# Mutating a nanobody against C. elegans profilin-1

The target is profilin-1, an actin-binding protein from Caenorhabditis elegans. The site is a mostly helical surface formed by residues near the two ends of its chain, and the nanobody approaches it with its CDR1 and CDR3 loops. All structures and binding effects described here are computed, not measured.

Target sequence: MSGWNAYIDTMTAAAPSIKRCAIVGAADGSVWARTEADNVFKASEEELKTFVALFNDVTQVPAKGADIEGVHYVVPRTEESLIFGKKENTGFFAVKTKSAVLIAVYEGPNEVAAQVRKAVESMQTYLNNAGY

Starting nanobody: EVQLVESGGGVVQPGGSLRLSCAASGFIFSKISMYWYRQAAGIERELIASIKKNGSTKYVDSVKGRFTISRDNSENTMYLQMNSLRAEDTGLYYCAKKLLDLDDIPDTVENMDYWGQGTLVTVSS

Predicted complex (target, then binder):
Amino acid sequence: MSGWNAYIDTMTAAAPSIKRCAIVGAADGSVWARTEADNVFKASEEELKTFVALFNDVTQVPAKGADIEGVHYVVPRTEESLIFGKKENTGFFAVKTKSAVLIAVYEGPNEVAAQVRKAVESMQTYLNNAGY
Amino acid sequence: EVQLVESGGGVVQPGGSLRLSCAASGFIFSKISMYWYRQAAGIERELIASIKKNGSTKYVDSVKGRFTISRDNSENTMYLQMNSLRAEDTGLYYCAKKLLDLDDIPDTVENMDYWGQGTLVTVSS
């Protein structure tokens, strides 16, 4: 748990528009680390289990959207290991690694989304290379 | 958008001093390690000093005791105080950062994701 918190801190430092984020187990949605304190990532175990299962077939996600922290997002696009969700001036990027799903919830315009995606995908690559 | 802007370069006599600044934006400066590199003509960029987010510093041997790296987190600015300058200190000075500040990513040119445009330091008699 505490070792995984360093990755949370690294992503939020790299992209300040990330307001909340988490690293969860890809198999079951169990929380390995998340933003805490004033920016608590508030998703239930049940919600996270459902969320990570979306990666079993990302092609079906745009039709139904995705729920995180009790918020419903439109999913305009997915890739094999990436789900992008959007709601008004907020959104999320979620990426899957070998063992985990990284979720970053951000606020801001489209330029911000690109910065968030870059940080999240760089961490995805790093964790995959490290065997996770 | 990440931006790094160096300033403070110029022409000085041997034995003189300069203070370089690197103004940073687009990330949480206080939580990111920062780096000074320099490039002399015909030579690849070399790391000369680093300052970790916790304030700890490292220097290449050729500048130890003469250069001091520092940061002001309230101004989002890193500094390089250069004293006792020598002709071999002539070069273009860059500030740099990694996208992800992870300890097991080496501090090499290839792993620096963001660079400033550089500020020229010329030490000549």

Residues are numbered sequentially along each chain, not by an antibody scheme. Every mutation is in the nanobody, and each mutant is compared with the current lead, initially the starting design.

## I28W

In CDR1, I28 rests against target A13 and P16 and shares a backbone-to-backbone hydrogen bond with A13. What does tryptophan do here?

The mutation is predicted to be neutral and is not kept. W28 touches the same residues but loses the hydrogen bond, so the larger ring seems to bring no net gain.

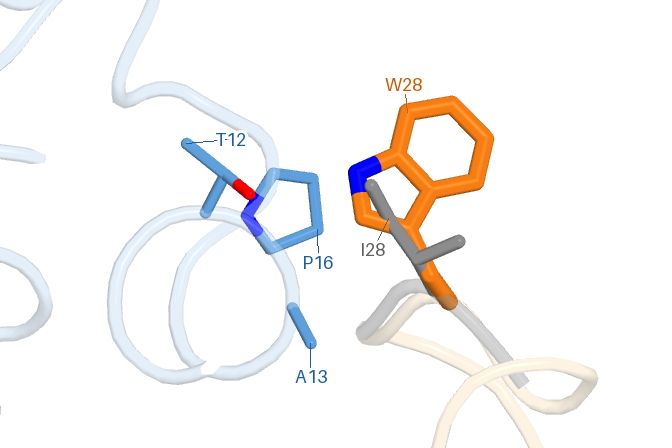
I28W near target T12, A13 and P16, with the old side chain gray, the new one orange and target residues blue. Each close-up shows one of several predicted models, with close polar atoms joined by dashes; the description keeps to bonds found in a majority of the models.

## D104Y

D104 in CDR3 lies against target Y126 and hydrogen-bonds to it. How does tyrosine compare?

Predicted affinity is far lower. The mutant cannot be placed reliably on the target, so its contacts are unknown. The ring may be too bulky for this spot.

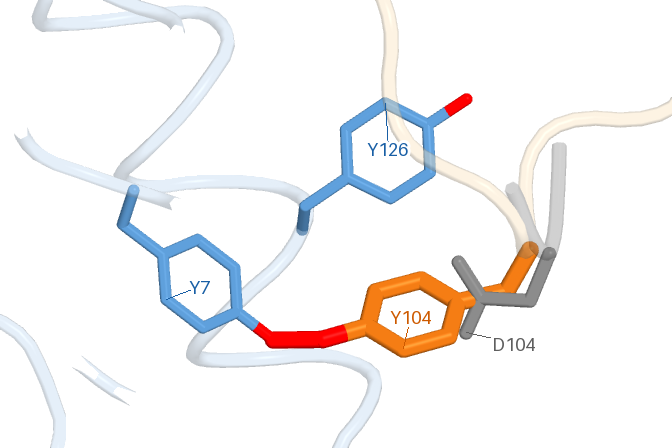
D104Y with target Y7 and Y126.

## F27M

F27 in CDR1 only grazes target A13, A14 and P16. What happens with methionine?

This mutant is predicted to bind worse. M27 still grazes A13 and P16, but binder I28 and I32 lose their hold on A13, backbone hydrogen bond included. New contacts from binder L99 to target S122 and binder Y114 to target K118 do not compensate. An aromatic ring at 27 may support the shape of CDR1.

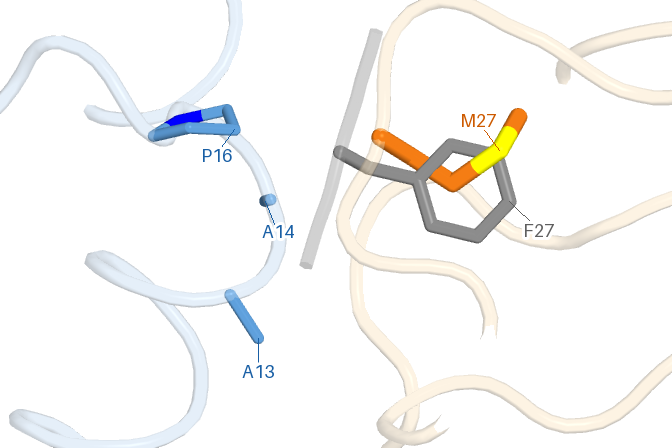
F27M with target A13, A14 and P16.

## I28F

How does phenylalanine fare in place of I28, which touches target A13 and P16?

Predicted affinity is about the same, and the current lead stays. F28 keeps that packing and loses the backbone bond to A13, while binder Y114 gains a hydrogen bond to target K118. The changes may offset each other.

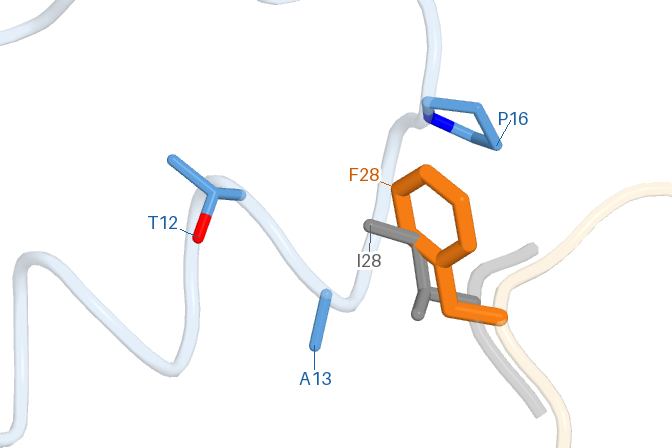
I28F with target T12, A13 and P16.

## K31W

K31 in CDR1 leans on target A13. What follows when it becomes tryptophan?

The mutant is expected to be a much weaker binder. No dependable binding arrangement emerges, so contacts cannot explain the loss. Possibly a rigid ring does not fit where flexible lysine does.

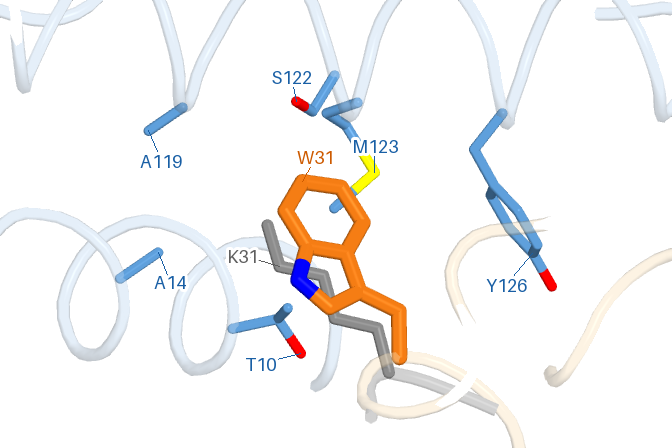
K31W, with the old binder overlaid on the new pose, and target T10, A14, A119, S122, M123 and Y126.

## D104T

What if threonine replaces D104, the hydrogen-bonding partner of target Y126?

The change is predicted to be neutral, and D104 stays. T104 preserves both the bond and the packing with Y126, although binder L102 loses touch with target M123. A small polar side chain appears sufficient, with or without a charge.

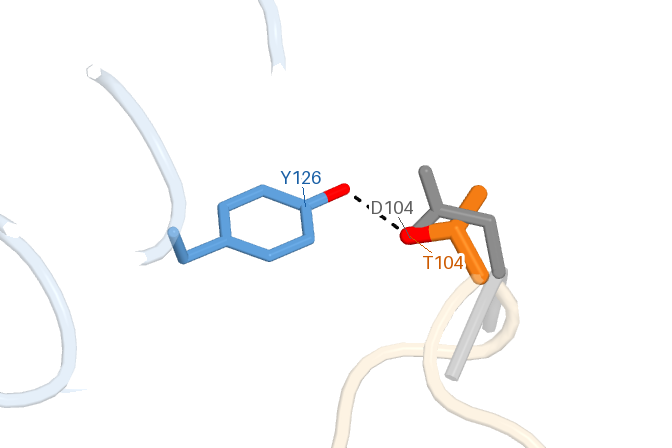
D104T with target Y126.

## L100E

L100 in CDR3 sits against target T10, S122 and M123. What is the effect of glutamate?

It is predicted to be strongly deleterious. The modelled complex is too uncertain to show contacts. A likely cause is the cost of burying a charge on a largely nonpolar patch.

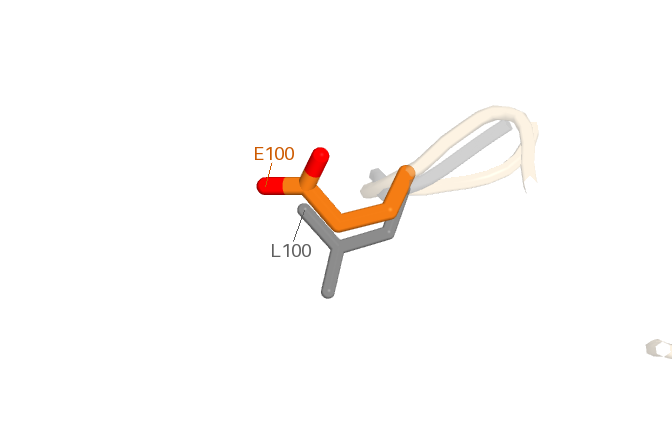
L100E, with the old binder overlaid on the new pose.

## D104P

How does proline do in place of D104, which packs and hydrogen-bonds with target Y126?

The mutant is predicted to bind far worse, and its placement is unreliable. Proline restricts the backbone and lacks the side-chain hydrogen bonding of aspartate and threonine, and either could be responsible.

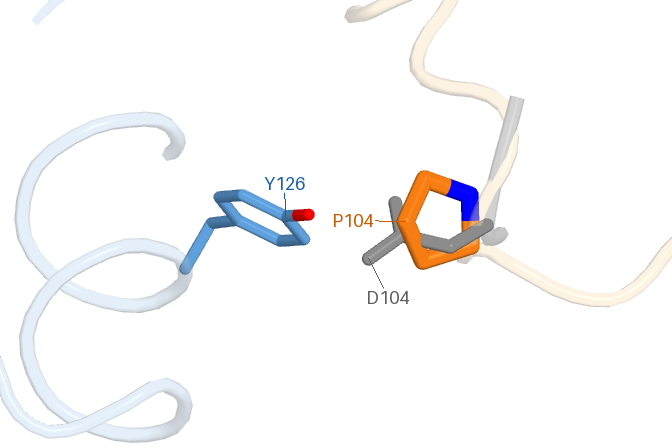
D104P with target Y126.

## I32F

I32 in CDR1 touches target A13. What changes with phenylalanine?

Predicted affinity is higher, and this mutant becomes the current lead. F32 covers target A14 as well as A13. In CDR3, L99 now meets target S122, L100 reaches target M11, and D101 makes a backbone hydrogen bond to target T10, though binder I28 leaves target P16. The small alanines probably leave room for a ring, which may also help seat CDR3.

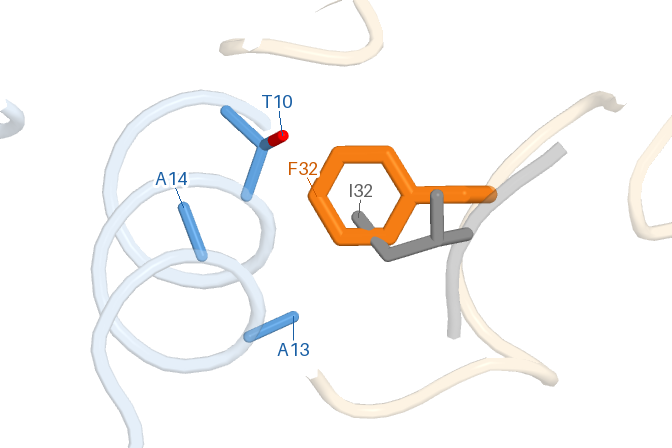
I32F with target T10, A13 and A14.

## L100F

With F32 in place, L100 contacts target T10, M11, S122 and M123. What does phenylalanine do at 100?

The mutation is predicted to be beneficial, making I32F/L100F the current lead. F100 keeps those contacts and adds target A14 and A119, while binder L99 and L102 ease away from target S122 and M123, respectively. The ring seems to fill the nonpolar space between the helices more fully, consistent with glutamate's poor showing.

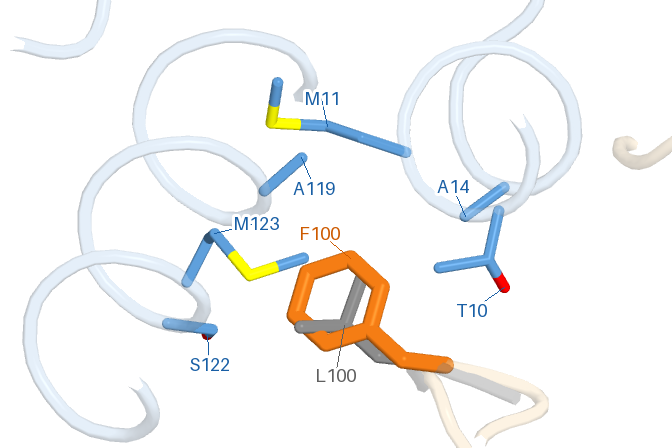
L100F with target T10, M11, A14, A119, S122 and M123.

## I28Y

I28 now packs only against target A13 and retains its backbone bond there. How does tyrosine fare?

The mutant is expected to be a weaker binder. Y28 keeps those interactions and reaches target P16, and binder L102 gains target A6. These contacts do not explain the decline.

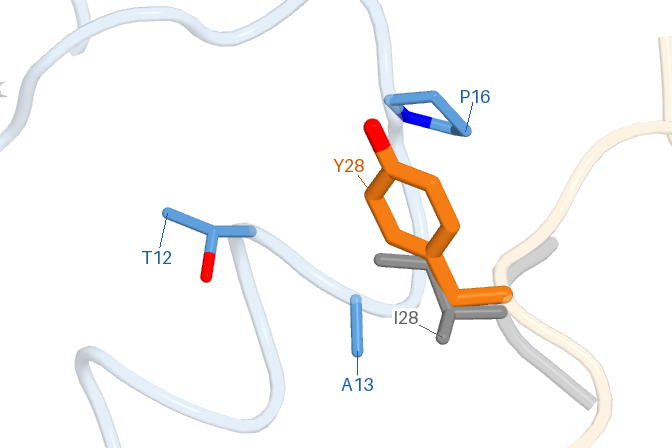
I28Y with target T12, A13 and P16.

## L102I

L102 in CDR3 nestles among target Y7, T10 and Y126. What happens with its isomer, isoleucine?

Predicted affinity is slightly lower. I102 trades T10 for target M123, and binder D104 loses its hydrogen bond to Y126, although binder E1 and I28 gain target Q115 and P16, respectively. Branching nearer the backbone may nudge the loop out of position.

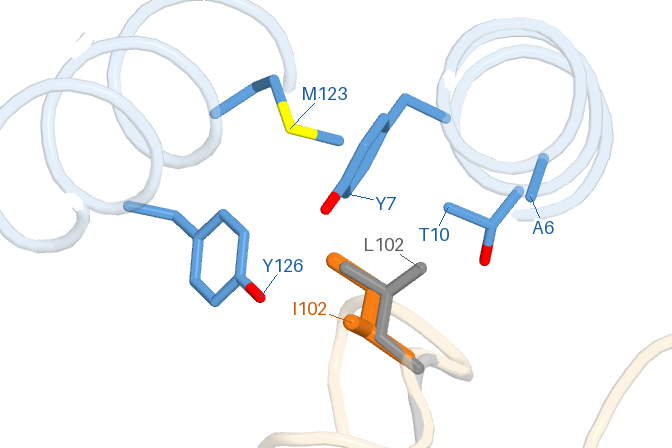
L102I with target A6, Y7, T10, M123 and Y126.

## I28T

What if I28, packed against and backbone-bonded to target A13, becomes the smaller, polar threonine?

It is predicted to bind about equally well and is not carried forward. T28 keeps both interactions, and binder L102 adds target A6. A large hydrophobic side chain seems unnecessary here.

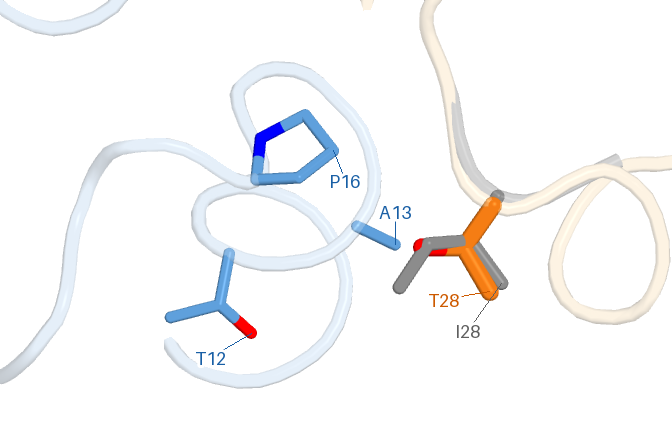
I28T with target T12, A13 and P16.

## F27W

In the current lead, F27 rests on target A14. How does tryptophan compare?

The mutation is predicted to be neutral, so F27 stays. W27 only brushes target A13, A14 and P16. Binder F100 gains target Y126, binder L102 exchanges Y126 for target A6, and binder D104 loses its hydrogen bond. Alongside the methionine result, this suggests that an aromatic ring matters more here than direct contact.

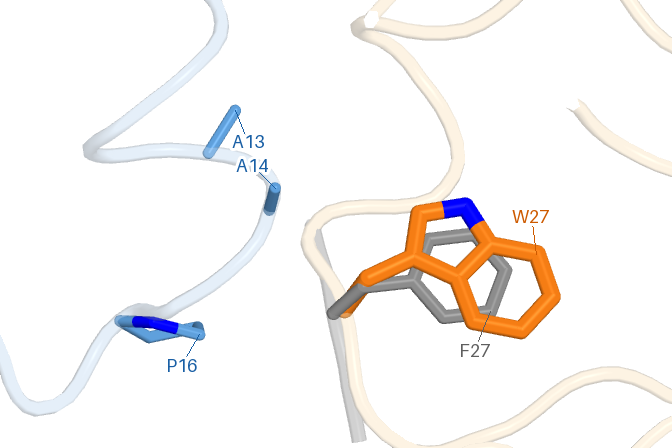
F27W with target A13, A14 and P16.

## L99W

L99 in CDR3 now makes only glancing contact with target A14 and S122. What does tryptophan bring?

The change is predicted to be deleterious. W99 lies against target A14, K118, A119 and S122 and hydrogen-bonds to S122, while binder F100 loses A119. The added contacts do not account for the result, though so large a ring may strain the fit.

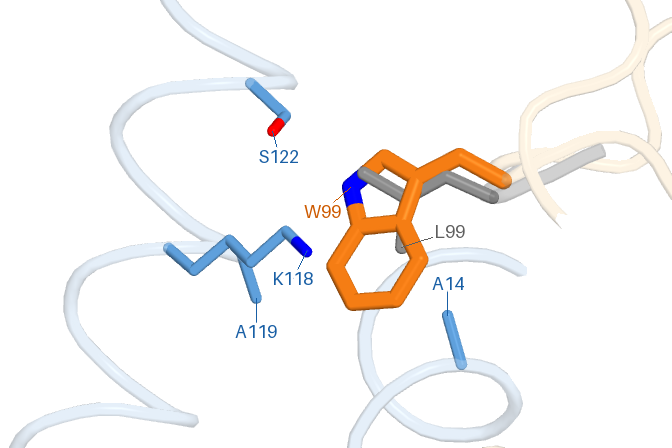
L99W with target A14, K118, A119 and S122.

## L99T

What about threonine in place of L99, which skims target A14 and S122?

Predicted affinity hardly changes, and the current lead stands. T99 touches those residues just as lightly. Binder I28 gains target P16, binder L102 gains target A6, and binder F100 loses target A119. Leucine apparently contributes little here.

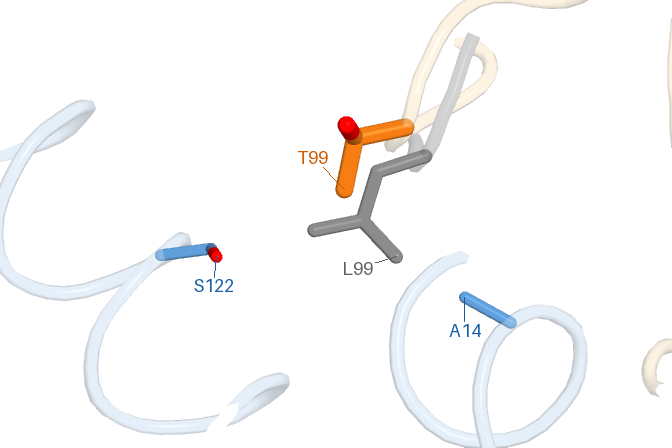
L99T with target A14 and S122.

## L99Y

How does tyrosine do in place of L99, with its light touch on target A14 and S122?

The mutant is predicted to bind slightly better and becomes the current lead. Y99 packs against target A14, K118, A119 and S122 and hydrogen-bonds to the A119 backbone. Binder F100 gives up A119, and binder I28 regains target P16. Since tryptophan reaches the same residues, tyrosine's advantage may lie in its smaller ring or its different hydrogen bond.

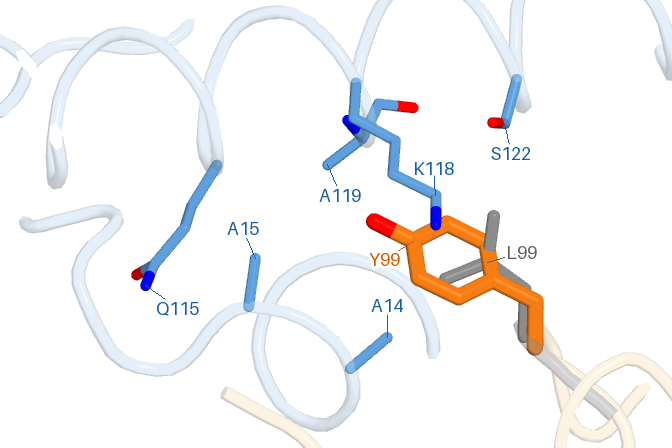
L99Y with target A14, A15, Q115, K118, A119 and S122.

## I32F/L99Y/L100F

The best design overall is I32F/L99Y/L100F. It is predicted to bind far better than the starting nanobody, with moderate confidence in the modelled interface.

Final nanobody: EVQLVESGGGVVQPGGSLRLSCAASGFIFSKFSMYWYRQAAGIERELIASIKKNGSTKYVDSVKGRFTISRDNSENTMYLQMNSLRAEDTGLYYCAKKYFDLDDIPDTVENMDYWGQGTLVTVSS

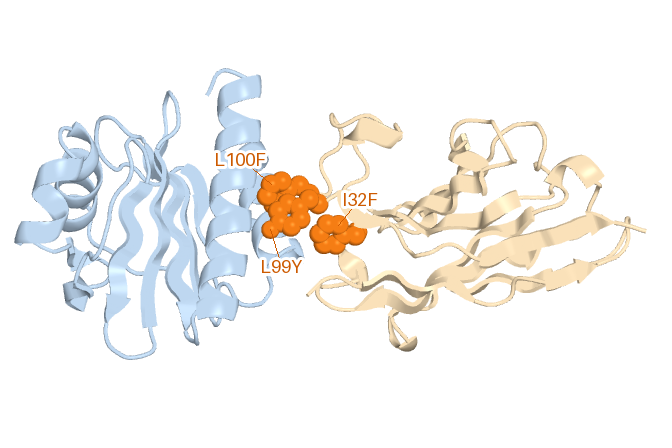
The final complex, with the target pale blue, the binder pale orange and the I32F/L99Y/L100F side chains as orange spheres.

What does this target want from a binder?

The predictions favor aromatic rings over the target's small residues: F32 on target A13 and A14, F100 between the helices from target T10 and M11 to S122 and M123, and, by a slight margin, Y99 bonded to the backbone of target A119. Beside target Y126, they favor a small polar residue at binder position 104, either aspartate or threonine, and narrowly prefer leucine to isoleucine at 102.

In CDR1, position 27 appears to need an aromatic ring, while 28 accepts several side chains with no predicted gain. The predictions argue against glutamate at 100, tyrosine or proline at 104, tryptophan at 31 or 99, methionine at 27 and tyrosine at 28. Added bulk seems to help only where its shape fits, and more contacts alone do not ensure higher predicted affinity.